A minibinder against YdfA

The binder covers a surface of YdfA, a protein from Enterobacteriaceae, where loops, strands and helices present aromatic side chains alongside several acidic ones. The starting design has 85 residues and meets this surface with its second, third and fourth helices. All structures and changes in binding described here come from computation, and none has been measured.

Target sequence: MSTHSTISVLCRDGLVRTVYCHQDGYLQHNGRILAEYYNSREAAEALVAPGNIWYLRPRCDRPEGHCEETPADGVTLYFGDCWSPPHIDPRVYHAARVYPDTDTALAEEDYADIGYHYVCDGNCWFVRNLTVRGWKYRPLRDALRGCKR

Starting binder sequence: MSLIELKLDFLDYLLKNFELEEQYRQVVEQIKEVGENGEISSRKLGDNARPLLINVRQTAVRGSKEAFKKAKRLFKRIDKEMAGQ

Predicted starting complex, target first:
């Protein structure tokens, strides 16, 4: 089941960069990967820098030949690694959205059918499950402990 | 109306109801054209359409919140039809 998500990172320049992630946005997949493998500001910034994500994996350093047809094992696949219209650089139209702060990012990222919002404040990841009414942002580590049951 | 027709109607809605920056307008037009010509699958057409909806708020020179809400409803119908097969 495809669950869409957004991933926001408060970057060292003070700006928030937000990308869409197309697949597997639920806690047991994207949540665990973010907490385990993207647990520093540097790693989180590197993750979102190339833009919107098709699917999230533990690494985001794209080797040569990494594409939709022949993806490298364990490497995040970006929309820029996938099909794009002729003559258009997909990195231009799949670029991360830039906001002055996390409150603005969260207010503007109200898209149809997004199930989860993940936010890195530079030190910690936070998450909100948008499929459950009244669910508030909470530390990702805490949310992950709840889903083990 | 077929699922591919719903997706093409969605792209047409974006073109008619938003004044997009030129590079993004060209993207939407090209995706619509290849979909109309059968040059990509209905699945791939849908997969490319959602990121366009997501980015239209930052790429539109002109467009209203009401137009954006209607775009969201149209795409929600597409998602429902895809799930319900």
């Amino acid at each position: 089941m495809s669950t869409h998500s957004t991933i926001s990172v408060l970057c060292r320049d003070g700006l928030v960069r937000t990308v869409y992630c197309h697949q597997d946005g639920y806690l047991q997949h994207n949540g665990r990967i973010l907490a385990e493998y993207y647990n520093s500001r540097e790693a989180a910034e590197a993750l979102v820098a190339p833009g919107n994500i098709w699917y999230l994996r533990p690494r985001c350093d794209r080797p040569e030949g990494h594409c939709e047809e022949t993806p490298a094992d364990g490497v995040t696949l970006y929309f820029g690694d996938c099909w794009s219209p002729p003559h258009i650089d997909p990195r231009v139209y799949h670029a991360a959205r830039v906001y002055p702060d996390t409150d603005t990012a969260l207010a503007e990222e109200d898209y149809a059918d997004i199930g989860y919002h993940y936010v890195c404040d530079g030190n910690c990841w936070f998450v909100r499950n948008l499929t459950v009414r009244g669910w508030k942002y909470r530390p990702l580590r805490d949310a992950l402990r709840g889903c083990k049951r | 109306m077929s699922l591919i027709e719903l997706k093409l109607d969605f792209l047409d809605y974006l073109l008619k109801n938003f004044e997009l920056e030129e590079q993004y307008r060209q993207v939407v037009e090209q995706i619509k054209e290849v979909g109309e010509n059968g040059e990509i699958s209905s699945r791939k057409l849908g997969d490319n359409a959602r990121p366009l909806l997501i980015n239209v708020r930052q790429t539109a020179v002109r467009g209203s919140k009401e137009a954006f809400k209607k775009a969201k409803r149209l795409f929600k119908r597409i998602d429902k039809e895809m799930a319900g097969q």

Each mutant is built on the running best and compared with it, beginning with the starting design.

1. N48A removes the amide of binder Asn48, which rests against target Trp83 from helix 3. The modelled interface deteriorates, and the substitution is dropped. No reliable pose emerges, so lost packing against the tryptophan is only a possible explanation.

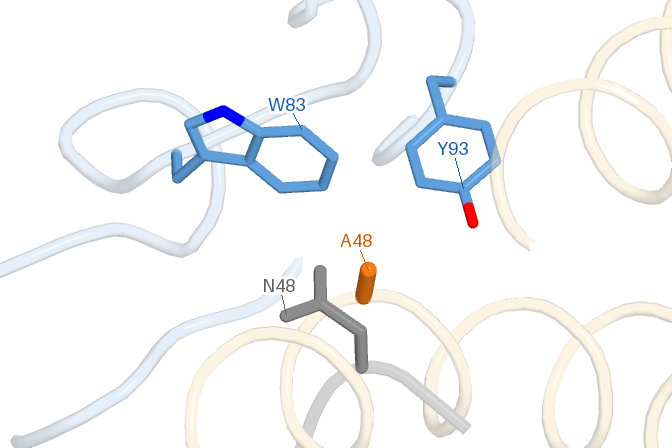
N48A beside target Trp83 and Tyr93, with the old side chain in gray, the new one in orange and target residues in blue. Dashes in these pictures mark polar contacts in a single prediction; only those that persist from model to model count as bonds in the text.

2. D47K and R57E reverse two charges on helix 3, where binder Asp47 lies against target Trp54 and binder Arg57 forms a salt bridge with target Glu108. Together they make the modelled interface deteriorate, and the binder's placement becomes uncertain. A glutamate facing Glu108 would plausibly be repelled, but the two effects cannot be separated.

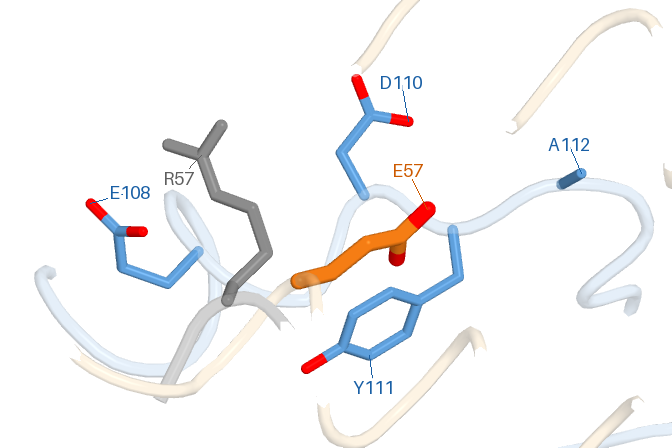
R57E laid onto the earlier design's pose, with target Glu108, Asp110, Tyr111 and Ala112.

3. K44E comes with I54Q. Binder Lys44 pairs with target Glu68 and leans on Trp83, while binder Ile54 sits among target Tyr20, Arg97 and Tyr111, hydrogen-bonding to the last through its backbone. The modelled interface deteriorates, leaving no dependable structure. Repulsion from Glu68 or a polar amide in an aromatic pocket could be responsible.

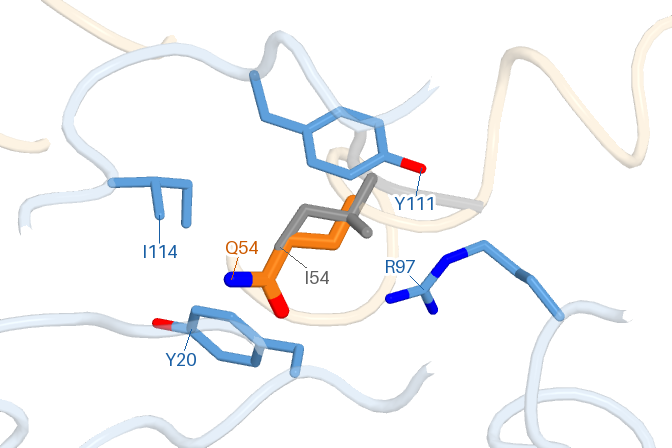
I54Q laid onto the earlier design's pose, with target Tyr20, Arg97, Tyr111 and Ile114.

4. This mutant combines Q23F and R50S. Binder Gln23, on helix 2, touches target Val92. Binder Arg50 packs against and hydrogen-bonds to target His4 and Tyr20, bonds to the Ala112 backbone and forms a salt bridge with Asp113. The modelled interface deteriorates, with no clear binding mode. Serine is probably too short to replace the arginine's network, though the phenylalanine may also contribute.

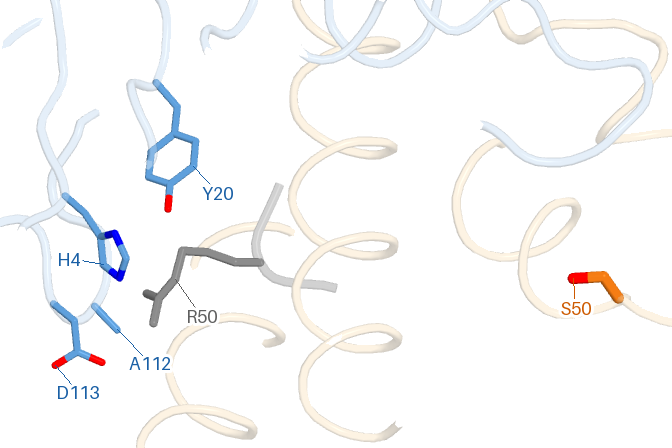
R50S laid onto the earlier design's pose, with target His4, Tyr20, Ala112 and Asp113.

5. I54R and Q58N alter binder Ile54, in the pocket formed by target Tyr20, Arg97 and Tyr111, and binder Gln58, which also touches Arg97. The pair causes the modelled interface to deteriorate, and the starting design remains the running best. Without a trustworthy pose, a new positive charge near Arg97 and the shorter reach of asparagine are both candidate causes.

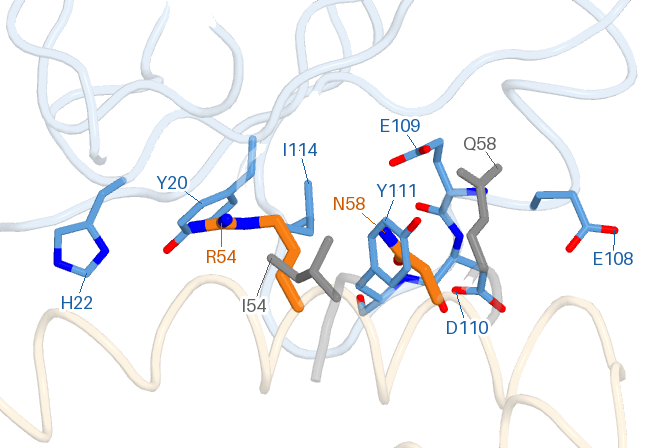
I54R and Q58N laid onto the earlier design's pose, with target residues including Tyr20, Glu108, Tyr111 and Ile114.

6. I54W puts a large aromatic ring where binder Ile54 meets target Tyr20, Arg97 and Tyr111. The modelled interface is essentially unchanged, so isoleucine stays. Tryptophan keeps the old contacts and reaches target Ile114, while binder Asn48 gains a backbone hydrogen bond to target Tyr93. The pocket appears to accept the bulk without rewarding it.

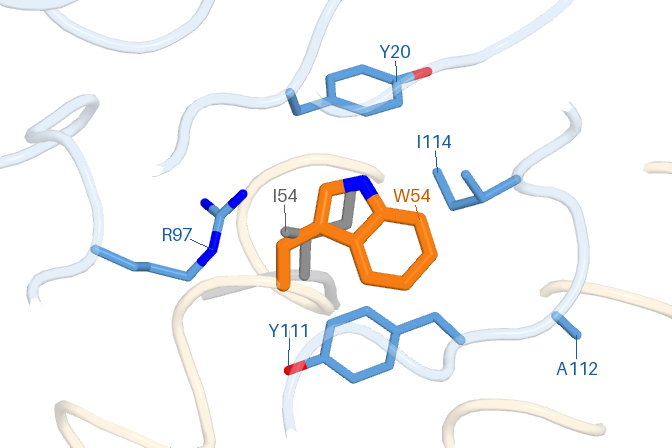
I54W with target Tyr20, Arg97, Tyr111, Ala112 and Ile114.

7. I54M exchanges the same binder isoleucine, between target Tyr20, Arg97 and Tyr111, for an unbranched side chain. The modelled interface improves, and this mutant becomes the running best. Met54 touches all three plus target Ile114, although its backbone hydrogen bond to Tyr111 is absent. Binder Asn55 gains a hydrogen bond to the backbone of target Ala95. Since tryptophan also reaches Ile114, the advantage may lie in how easily flexible, nonpolar methionine fits the pocket.

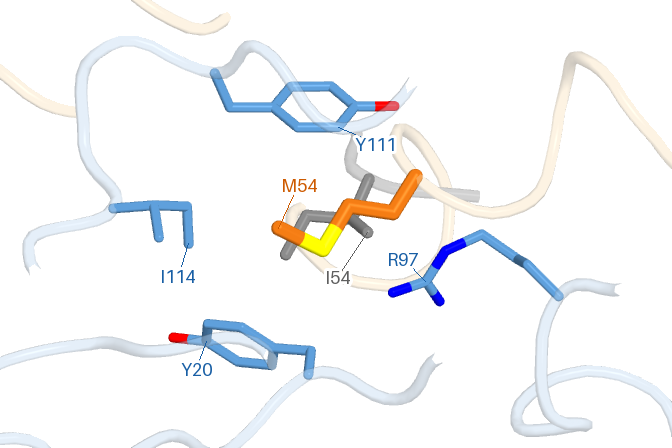
I54M with target Tyr20, Arg97, Tyr111 and Ile114.

8. R57K changes the basic group of binder Arg57, which lies against target Glu108 in a salt bridge. The modelled interface holds steady, and the substitution is not kept. Lysine preserves the bridge, and the backbone of binder Met54 regains its hydrogen bond to target Tyr111. Positive charge seems to matter more here than the group carrying it.

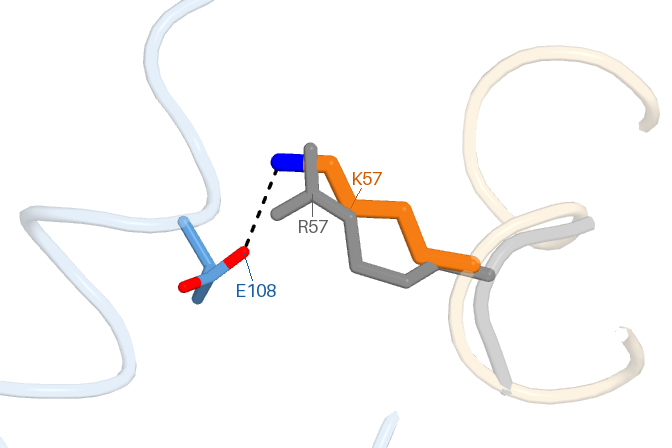
R57K with target Glu108.

9. P51I replaces binder Pro51, which contacts target Phe79 and His94 from within helix 3. With it the modelled interface improves, and P51I joins I54M in the running best. Ile51 keeps both partners and adds target Tyr20, Asn52 and Tyr93. Binder Val27 and Lys76 pick up target Val92 and Ala112, respectively, while binder Asn48 leaves target Trp83 and binder Asn55 loses its bond to the Tyr93 backbone. Isoleucine probably fills this aromatic hollow better, and it supplies the backbone NH that proline denies a helix.

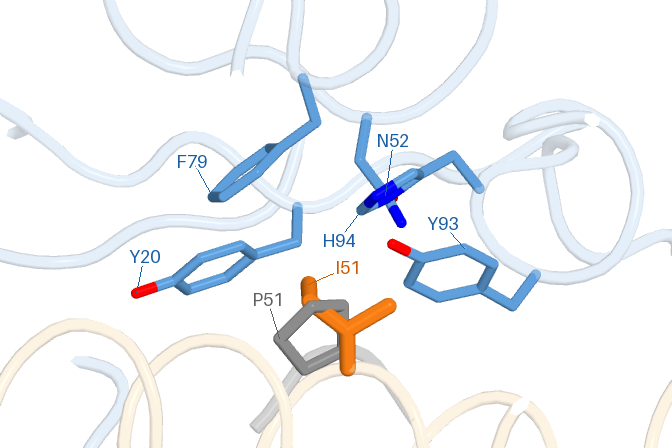
P51I with target Tyr20, Asn52, Phe79, Tyr93 and His94.

10. V27M lengthens binder Val27, which faces target Ile88, Val92 and Tyr93 from helix 2. The modelled interface deteriorates, so valine stays. Methionine has the same partners, but binder Tyr24 loses target Tyr93 and binder Gln30 loses target Pro85. Binder Asn55 switches its hydrogen bond from the backbone of target Ala95 to that of Tyr93. The longer side chain may nudge helix 2 away from the surface.

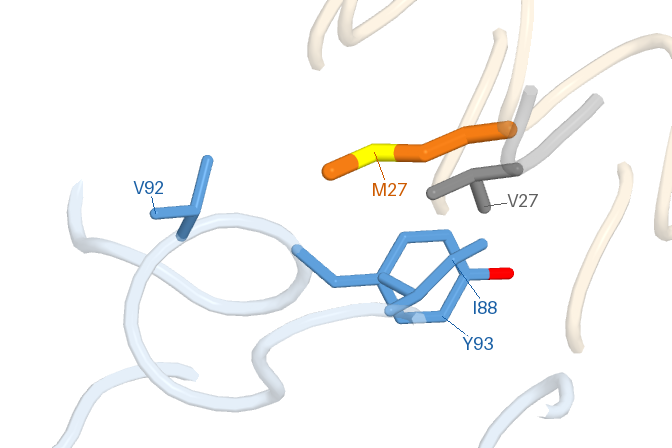
V27M with target Ile88, Val92 and Tyr93.

11. F75K places a positive charge on helix 4, where binder Phe75 only grazes target Asp113. The modelled interface deteriorates sharply, and the mutant has no convincing pose. So slight a contact does not explain the loss; the phenylalanine may instead support the binder's own fold.

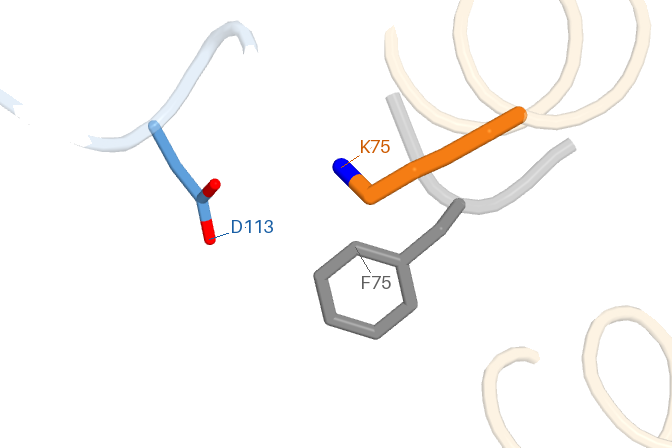
F75K laid onto the earlier design's pose, with target Asp113.

12. N48A and F75K now appear together. In the running best, binder Asn48 hydrogen-bonds to target Tyr93, and binder Phe75 brushes target Asp113. The modelled interface deteriorates, and neither substitution is kept. Lys75 does form a salt bridge with Asp113, but Ala48 scarcely reaches Tyr93. Binder Tyr24, Gln30 and Ile51 also lose target Tyr93, Pro85 and Asn52, respectively. The new charge pair apparently cannot offset what is given up.

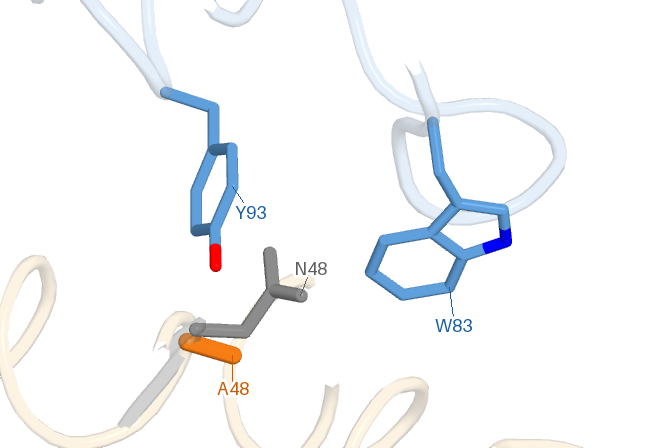
N48A with target Trp83 and Tyr93.

13. K44R swaps binder Lys44, the salt-bridge partner of target Glu68, for arginine. There is no appreciable change in the modelled interface, and lysine stays. Arg44 keeps the bridge and, along with binder Asn48, gains contact with target Trp83. Helix 2 gains some contacts and loses others around target Pro85, Val92 and Tyr93, so the changes may cancel.

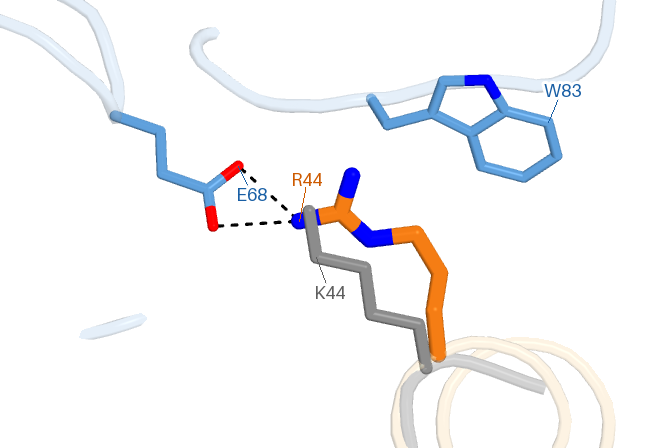
K44R with target Glu68 and Trp83.

14. I4L and T59S alter binder Ile4 on helix 1 and Thr59 on helix 3, neither of which touches the target consistently. The modelled interface improves, and both enter the running best. Leu4 still has no stable target contact, and Ser59 only skims target Val92. The contacts do not explain the gain, and neither substitution can be credited alone.

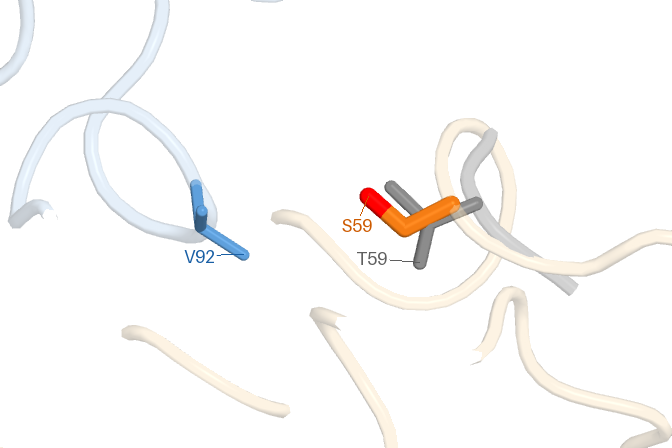
T59S with target Val92.

15. N48F and R50W bring two aromatic rings to helix 3. Binder Asn48 currently touches target Trp83 and hydrogen-bonds to Tyr93, while binder Arg50 lies on target Tyr20 and pairs with Asp113. The modelled interface deteriorates, and the pair is dropped. Phe48 contacts target Trp83, Pro85 and Tyr93; Trp50 hydrogen-bonds to target Tyr20 and rests against it, Tyr111 and Ile114. Binder Ile31, Lys76 and Asp79 lose their packing against target Tyr93, Ala112 and Asp113, respectively. The added nonpolar surface seems a poor trade for these contacts and the original polar interactions.

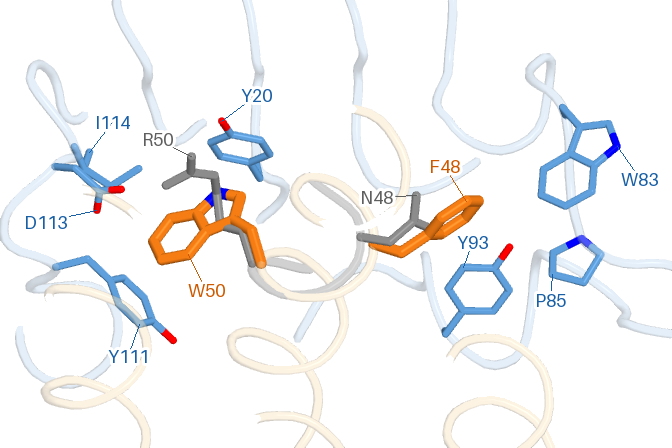
N48F and R50W with target residues including Tyr20, Trp83, Tyr93, Tyr111 and Asp113.

16. N55E introduces an acid at binder Asn55, which lies against target Arg97 and hydrogen-bonds to it and to the Ala95 backbone. The modelled interface stays about level, so asparagine is retained. Glu55 forms a salt bridge with Arg97, hydrogen-bonds to target Asn52 and touches target Tyr93. The Ala95 bond disappears and binder Tyr24 loses target Val92, suggesting an even exchange.

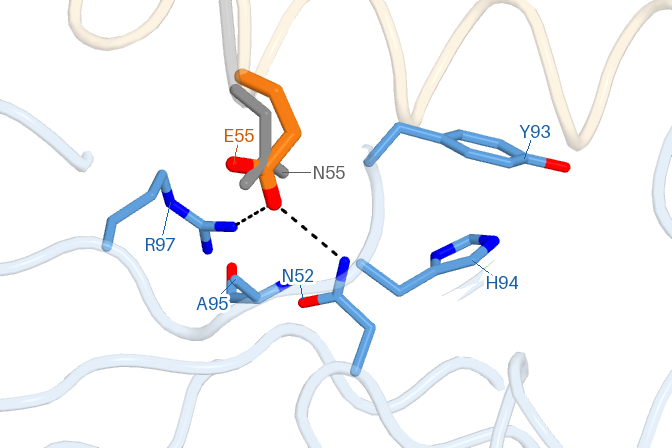
N55E with target Asn52, Tyr93, His94, Ala95 and Arg97.

The best design overall carries I4L, P51I, I54M and T59S. Its modelled interface improves greatly on that of the starting design and is predicted with confidence.

Final binder sequence: MSLLELKLDFLDYLLKNFELEEQYRQVVEQIKEVGENGEISSRKLGDNARILLMNVRQSAVRGSKEAFKKAKRLFKRIDKEMAGQ

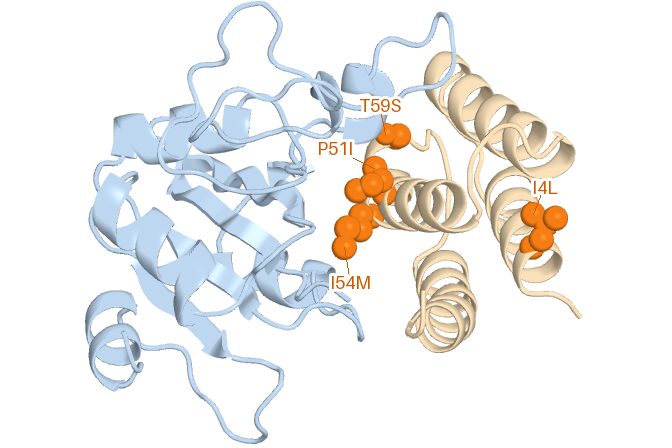
The whole final complex, with the target in pale blue, the binder in pale orange and the side chains that differ from the start as orange spheres.

Against this surface, the predictions favor an interface carried by helix 3, with well-fitted nonpolar side chains at its center. Binder Ile51 suits the hollow lined by target Tyr20, Phe79, Tyr93 and His94, and binder Met54 suits the pocket between target Tyr20, Arg97, Tyr111 and Ile114. On helix 2, a compact valine is favored at binder position 27, facing target Ile88, Val92 and Tyr93.

Around that center, the favored design keeps basic residues at binder positions 44, 50 and 57, opposite target Glu68, Asp113 and Glu108, with lysine or arginine serving equally at 44 and 57. It retains binder Asn48 beside target Trp83 and Tyr93, and binder position 55 accepts asparagine or glutamate as a partner for target Arg97. Binder Leu4 and Ser59 are favored as a pair, for reasons that remain unclear.

In the binder, the predictions argue against alanine at 48, methionine at 27 and especially lysine in place of Phe75. Charge reversals along helix 3, polar or charged residues at 54, and replacement of Arg50 also look unfavorable, although that evidence comes only from paired substitutions.